Researcher: The target is an HTH arsR-type domain-containing protein from Candidatus Marsarchaeota group 1.

Target sequence: MFGETQREILGVLSQEQERRILLYLVERSSCTQKELVKYTGVSASTINSHMKRLIDARLVNAKREAQFVRYELAVEKERVLKLLIIQEFGKGLQKLYPK

Starting nanobody, numbered sequentially along the chain: QVQLQESGGGLVQAGSSLRLACAATGSISSFAATGWYRQAPGKQRGMVAIIFRSGGTLYADSVKGRFTISRDNAKNTVYLQMNSLKPEDTATYYCHALKRFSPRLFDEKNSYWGQGTQVTVSS

Predicted structure:
């Protein structure tokens, strides 16, 4: 059942760095840990924690490629964008047009 | 500076169709996404339909199968074909353009909004 996975997705989508990583993957299709460290500016161990949460939420897959782990979206990028837009409705949409 | 102008709203009976248009002063092919949102009195603005630069589309569950978003790049226009209209579709419909995907999707410098067009569906 997706009930617990749905809660994990909502929790992940509330975290700014995990949203940034998801948007990075939407634009680039895949990435390595080194690329994420460079993009986000946080440590490799912090990236590992973020990626574990994204994998547990079934939004990201990890693939081993020789000496590297490569991450990619586990779902269609349009679905990721839908989730991010829904998350933004409660937090930011009213701020953009308060009238 | 991009400006968006909606048109095509009106008063119609339930079961009717309407086609909304959103004309842009800039190239719509340069936006990451363009779409339609709607707001009824006393409610929050909600997503209706989005078309991405890639051509992919996204619909709210309440309009799937009834509404179709499309884009004409030559005319810099995005359309919303609304079929089988219901009274609950009554709202002001706003065109939105998203400049790029970023962590703050609706930040003012990343977003353009039209002024809205009224759609009223009577039973």

Modeller: Every structure and outcome here comes from computed predictions, not from measurement.

Researcher: Does the binder mutant Phe101→Ser + Leu105→Asp retain, exceed or fall short of the starting design's predicted binding?

Modeller: It falls short. Both substitutions replace hydrophobic CDR3 side chains with polar ones, which may remove useful surface. Neither design has a reliable placement on the target, so no lost contact can be named.

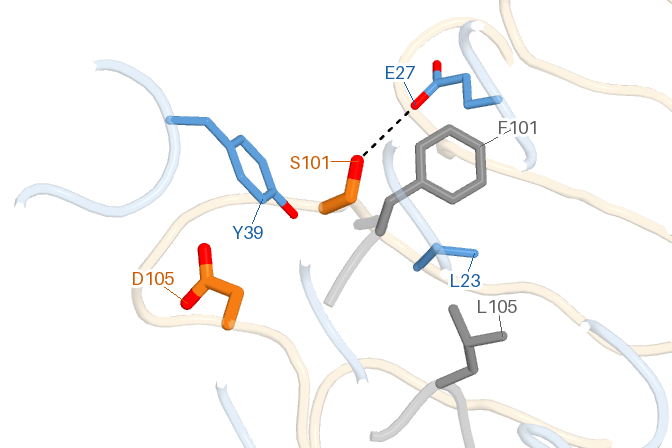
Phe101→Ser + Leu105→Asp near target Leu23, Glu27 and Tyr39, with the old binder overlaid on the new pose, old side chains gray, new ones orange and target residues blue. In every panel, a dashed line is a polar contact in that particular model; the description keeps to bonds found in a majority of the models.

Researcher: Does Pro103→His + Asp107→Trp raise, lower or preserve predicted binding?

Modeller: It lowers it. CDR3 trades a rigid proline and a negative charge for aromatic rings, but the pose remains uncertain and contacts offer no explanation.

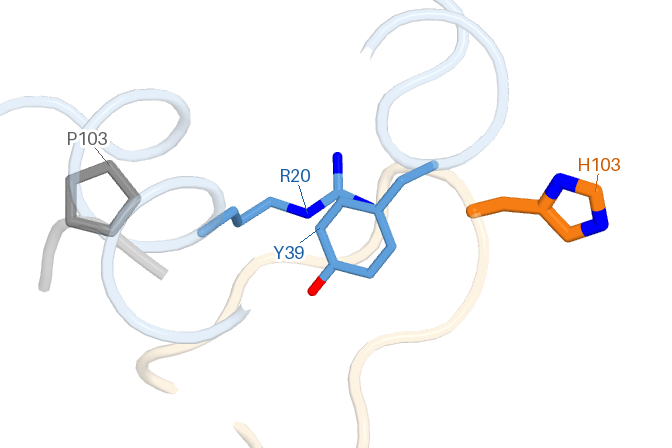
Pro103→His near target Arg20 and Tyr39, with the old binder overlaid on the new pose.

Researcher: Does Ser102→Met + Pro103→Trp weaken or strengthen the modelled association?

Modeller: It does neither. Where the start had no dependable contacts, Met102 in CDR3 brushes target Leu23 and Trp103 rests against target Arg20. Tryptophan can stack well with arginine, but there is no net gain, and the start remains the best design so far.

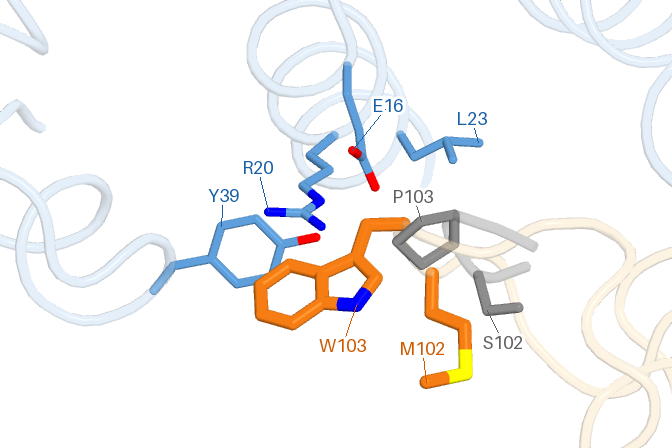
Ser102→Met + Pro103→Trp near target Glu16, Arg20, Leu23 and Tyr39.

Researcher: Is Phe101→Ile + Phe106→Tyr likely to hurt the predicted interaction?

Modeller: Yes, it likely does. One CDR3 ring becomes a branched aliphatic group and the other gains a hydroxyl. With the placement unresolved, neither can be singled out.

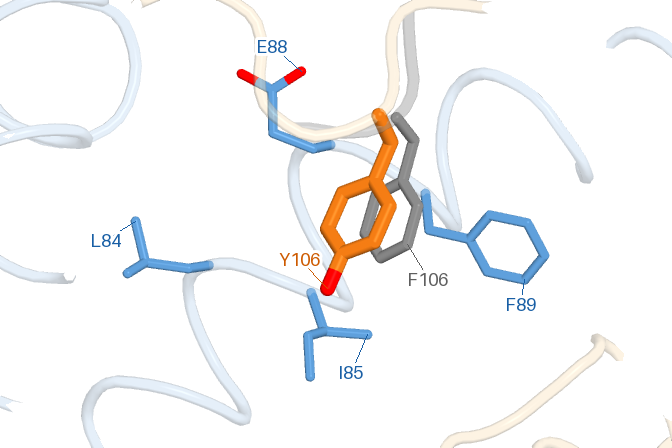
Phe106→Tyr near target Leu84, Ile85, Glu88 and Phe89, with the old binder overlaid on the new pose.

Researcher: How does Phe101→Arg + Phe106→Pro compare in predicted binding?

Modeller: It falls short of the start. Losing both rings for a positive charge and a backbone constraint could disturb CDR3, though there is no trustworthy pose to check that against.

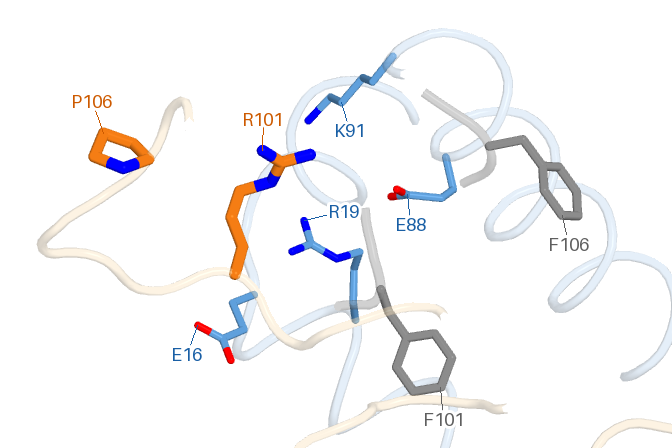
Phe101→Arg + Phe106→Pro near target Glu16, Arg19, Glu88 and Lys91, with the old binder overlaid on the new pose.

Researcher: What does Phe52→His + Pro103→Ile do to computed binding?

Modeller: It lowers it. CDR2 gets a more polar ring and CDR3 loses its proline. The binder still has no settled position, so the cause is unclear.

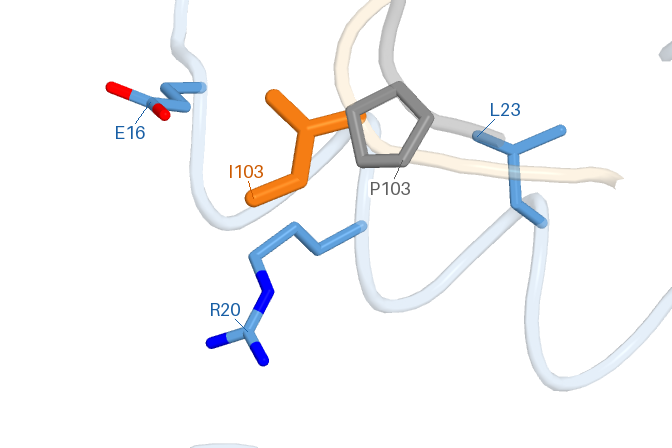
Pro103→Ile near target Glu16, Arg20 and Leu23.

Researcher: Is the modelled association weaker or stronger with Pro103→Val + Glu108→Pro?

Modeller: Neither. CDR3 loses a proline at one position and gains one further along in place of an acid. No reliable contacts emerge, and the mutant is not kept.

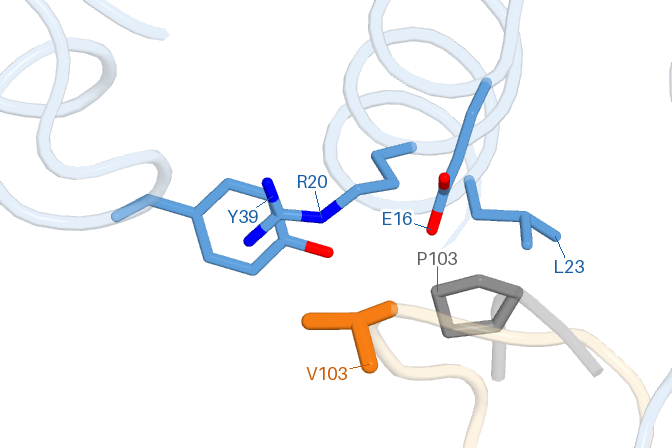
Pro103→Val near target Glu16, Arg20, Leu23 and Tyr39.

Researcher: Would Gly56→Ser + Glu108→Pro be expected to hurt the interaction?

Modeller: No, it probably stays the same. This time Pro108 accompanies a small polar side chain in CDR2. It seems tolerated in both pairings, but the pose is still uncertain and the start stays.

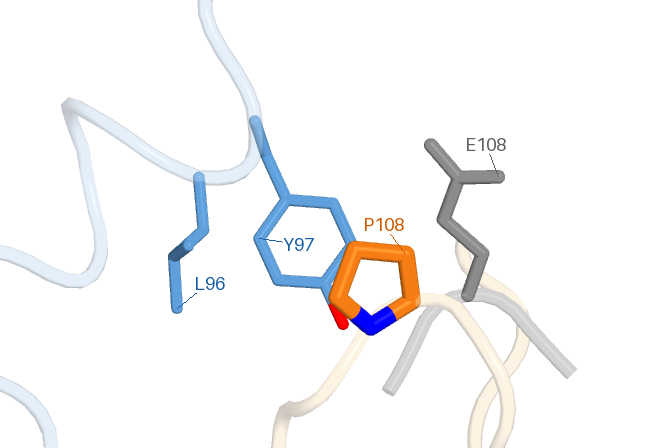
Glu108→Pro near target Leu96 and Tyr97.

Researcher: Does Phe101→Met + Phe106→Val match, exceed or fall short of the start's predicted binding?

Modeller: It falls short. Both CDR3 positions stay hydrophobic, so shape may matter as well as greasiness, although no dependable contacts support that inference.

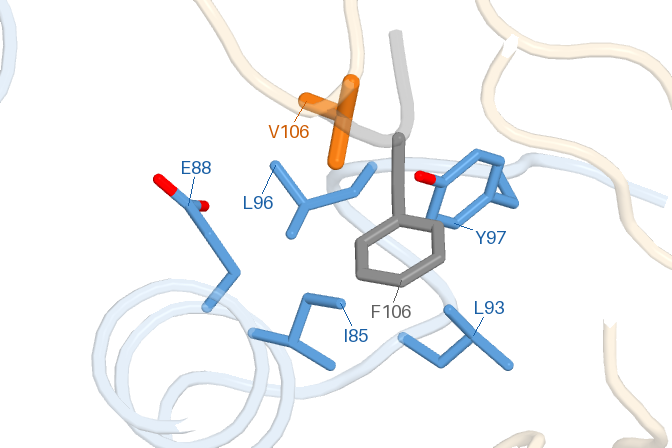
Phe106→Val near target Ile85, Glu88, Leu93, Leu96 and Tyr97.

Researcher: Does Phe106→Leu + Asp107→Tyr raise or lower expected binding?

Modeller: It lowers it. The aromatic ring effectively moves one place along CDR3 and a charge disappears. The placement is too doubtful to say which matters.

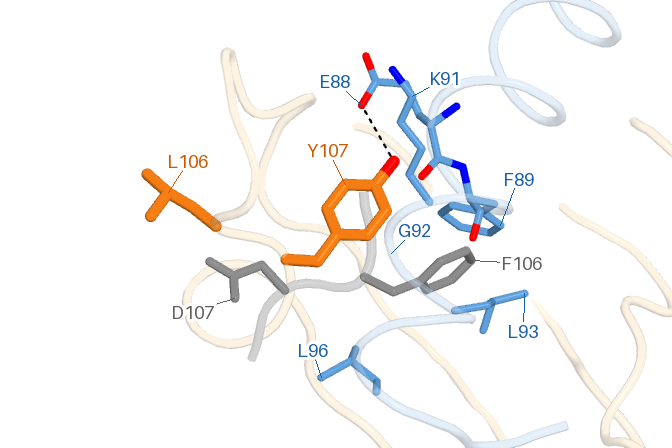
Phe106→Leu + Asp107→Tyr near target Glu88, Phe89, Leu93 and Leu96, with the old binder overlaid on the new pose.

Researcher: Does Phe31→Leu + Gly56→Ser weaken or strengthen the predicted association?

Modeller: It does neither. Swapping a CDR1 ring for leucine and adding the CDR2 serine leaves the pose unresolved, and neither is carried forward.

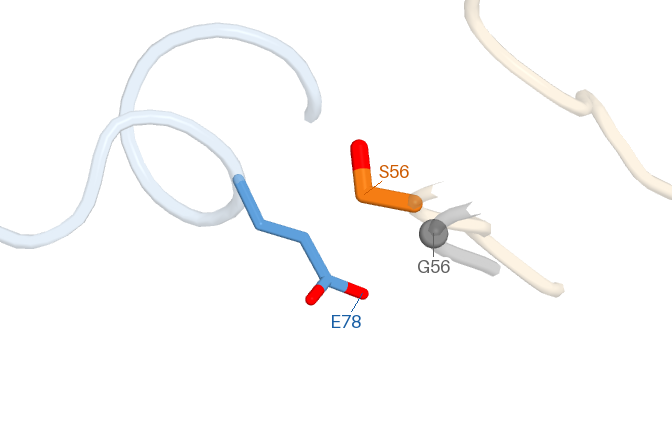
Gly56→Ser near target Glu78.

Researcher: Is Ser54→Asn + Leu105→Ile predicted to harm the interaction?

Modeller: Yes. Both look conservative, but asparagine is bulkier than the CDR2 serine, and isoleucine branches closer to the CDR3 backbone than leucine. Without a reliable pose, the loss is unexplained.

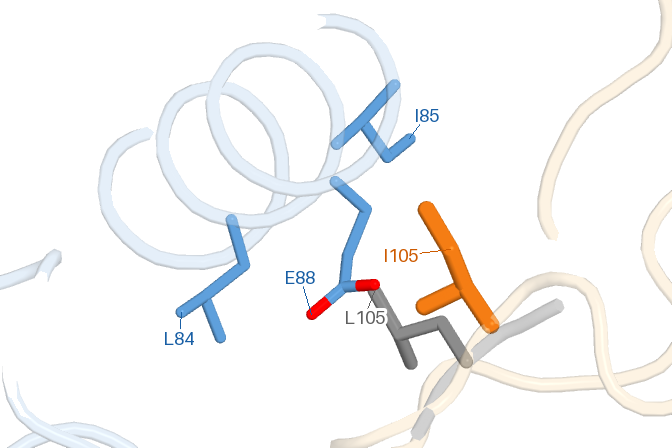
Leu105→Ile near target Leu84, Ile85 and Glu88.

Researcher: Where does Leu105→Gln + Phe106→Val stand in predicted binding?

Modeller: Below the start, and again without a settled placement. Neighbouring CDR3 hydrophobes become polar and smaller, respectively. Every mutant replacing Leu105 has fared worse, though always alongside another substitution.

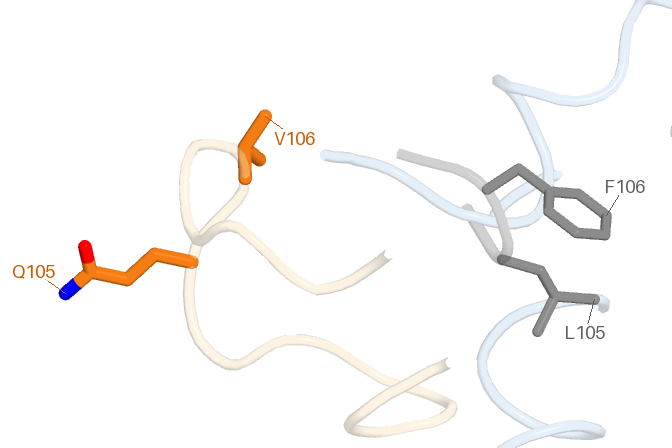
Leu105→Gln + Phe106→Val, with the old binder overlaid on the new pose and no target residue close enough to be drawn.

Researcher: Does Ala33→Leu + Ser102→Gly raise, lower or preserve modelled binding?

Modeller: It raises it, and this becomes the best design so far. A usable pose appears, with Leu33 in CDR1 grazing target Ile85 and Gly102 in CDR3 grazing target Leu23. Leucine adds hydrophobic reach and glycine may let the loop settle, but such light contacts hardly explain the gain, and neither substitution is isolated.

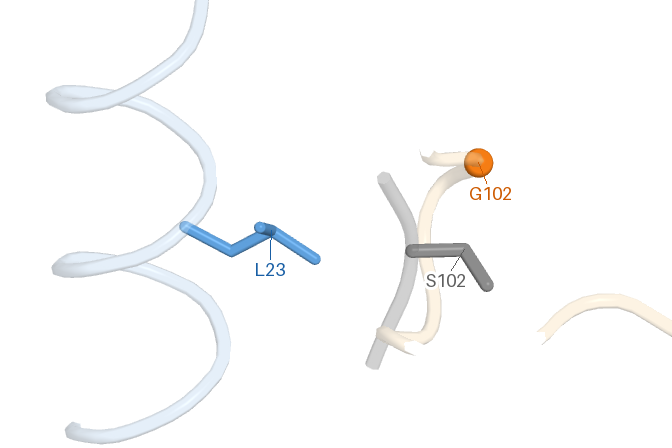
Ser102→Gly near target Leu23.

Researcher: On that design, does Arg104→Pro + Asp107→Ser weaken or strengthen the computed association?

Modeller: It weakens it. In CDR3, Arg104 skimmed target Leu23, whereas Pro104 skims target Glu88. Ser107 just reaches target Leu96, where Asp107 had no lasting contact. Binder Phe106 loses its packing against Leu96, suggesting an unhelpful rearrangement of the loop.

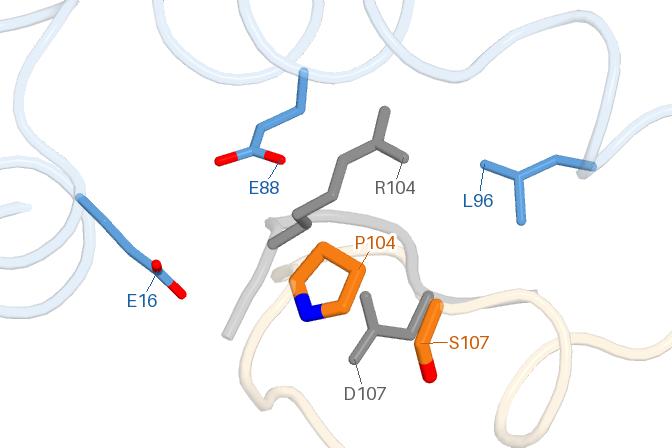
Arg104→Pro + Asp107→Ser near target Glu16, Glu88 and Leu96, with the old binder overlaid on the new pose.

Researcher: Is Gly56→Ala + Asp107→Leu likely to hurt the predicted interaction?

Modeller: Yes, despite some added contacts. Ala56 sits against target Glu78, which glycine only brushed, while position 107 makes no stable contact either way. Binder Phe101 gains packing with target Val26, and binder Arg104 a salt bridge with target Glu16. However, binder Phe106 leaves target Ile85, and the gains apparently fail to cover the costs. The best design so far is unchanged.

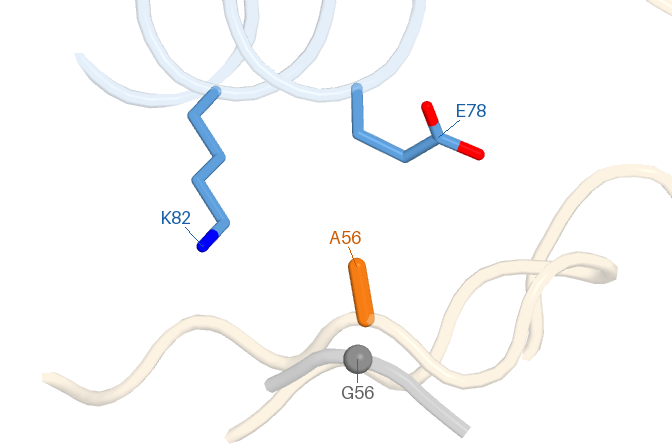
Gly56→Ala near target Glu78 and Lys82.

Researcher: Does Ala32→Leu + Phe101→Val retain, exceed or fall short of the predicted binding of the best design so far?

Modeller: It exceeds it, and both are kept. Ala32 in CDR1 had no stable contact, but Leu32 reaches target Leu81. Phe101 lay against target Leu23, Glu27 and Leu81; the smaller Val101 keeps Leu23 and Glu27 and meets Val26 instead. Leu32 plausibly takes over the spot the ring vacates, which could be why this pair succeeds where earlier replacements of Phe101, on the starting design, did not.

Elsewhere, binder Asp61 gains a salt bridge with target Lys95. The gain comes despite binder Arg45, Leu105 and Phe106 losing their packing with target Tyr97, Glu88 and Ile85, respectively.

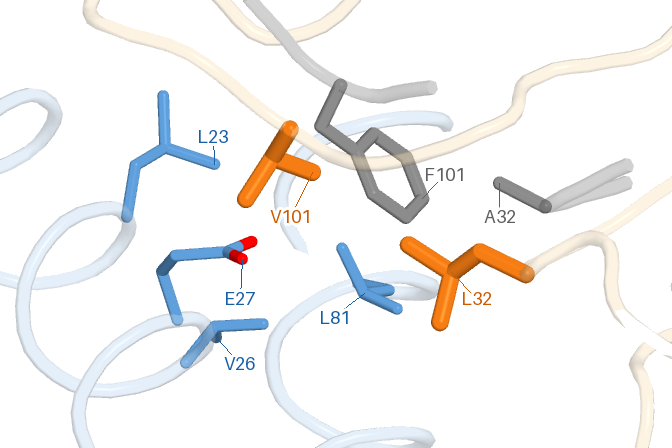
Ala32→Leu + Phe101→Val near target Leu23, Val26, Glu27 and Leu81.

Researcher: What does Arg53→Lys + Gly56→Ser do to expected binding?

Modeller: It preserves it. In CDR2, Lys53 grazes target Glu78, where arginine had no lasting contact, and Ser56 turns glycine's light touch on Glu78 into a hydrogen bond. Binder Thr57 adds a backbone hydrogen bond with target Lys82. These bonds may merely replace ones to water, and the mutant is not kept.

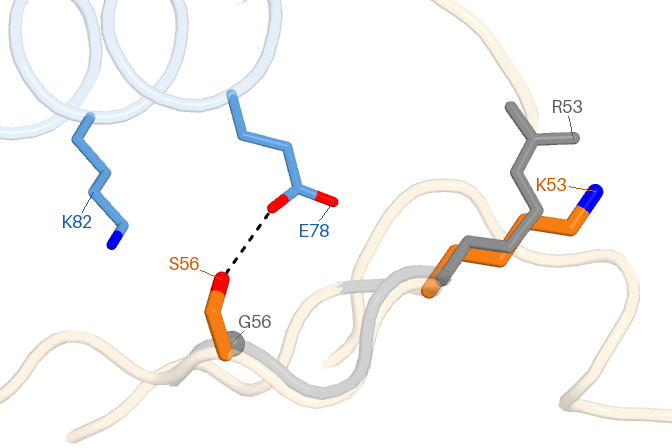
Arg53→Lys + Gly56→Ser near target Glu78 and Lys82.

Researcher: Does Leu98→Ala + Phe106→Tyr weaken or strengthen the modelled association?

Modeller: It strengthens it, and both are kept. Position 98 in CDR3 has no stable target contact before or after, so any effect is probably indirect. Phe106 lay against target Phe89; Tyr106 keeps that aromatic pairing and also meets target Glu88, a polar neighbour that may suit its hydroxyl. Tyr106 also appeared in a poorer mutant of the start, so context or the accompanying substitution seems to matter, and it cannot take sole credit.

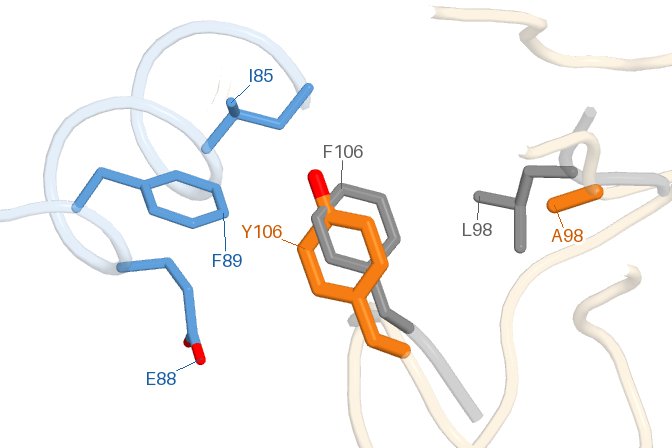
Leu98→Ala + Phe106→Tyr near target Ile85, Glu88 and Phe89.

Researcher: Which design is best overall?

Modeller: That last one, carrying Ala32→Leu + Ala33→Leu + Leu98→Ala + Phe101→Val + Ser102→Gly + Phe106→Tyr. Its predicted binding is far better than the start's, with moderate confidence in the interface.

Final sequence: QVQLQESGGGLVQAGSSLRLACAATGSISSFLLTGWYRQAPGKQRGMVAIIFRSGGTLYADSVKGRFTISRDNAKNTVYLQMNSLKPEDTATYYCHAAKRVGPRLYDEKNSYWGQGTQVTVSS

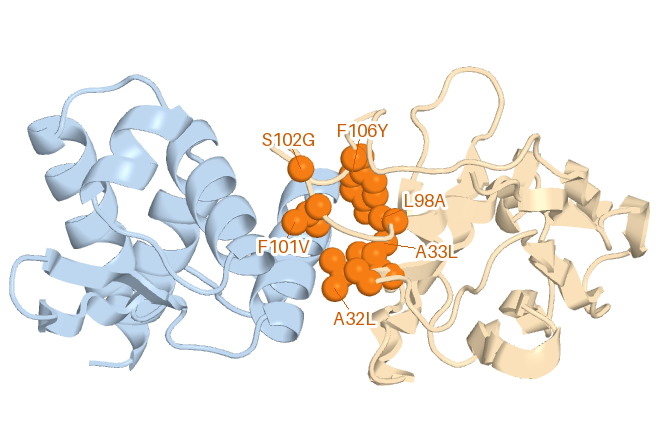
The whole final complex, with the target pale blue, the binder pale orange and side chains that differ from the start as orange spheres.

Researcher: What does this target want from a binder?

Modeller: The predictions favor hydrophobic coverage of its helical surface, centred on target Ile85 and its neighbours. Binder Met47, Ile50, Phe52, Leu58 and Leu105 surround Ile85, while binder Leu32 and Phe52 cover target Leu81. Target Phe89 is met by binder Tyr106 and by framework Tyr37 and Met47.

Around target Leu23, Val26 and Glu27, they favor a compact hydrophobe at binder position 101, provided it is paired with leucine at 32. Val101 also makes a backbone hydrogen bond with Glu27, against which binder Arg100 rests, and Leu105 bridges target Leu23 and Leu84. Polar partners complete the site: binder Ser54 hydrogen-bonds to target Glu78, and binder Asp61 pairs with target Lys95.

The predictions lean against replacing Leu105, removing the aromatic ring at 106 or changing Asp107, since every such mutant fared worse, although each carried a second substitution. They also give no reason to chase extra polar contacts around target Glu78, which brought no net gain.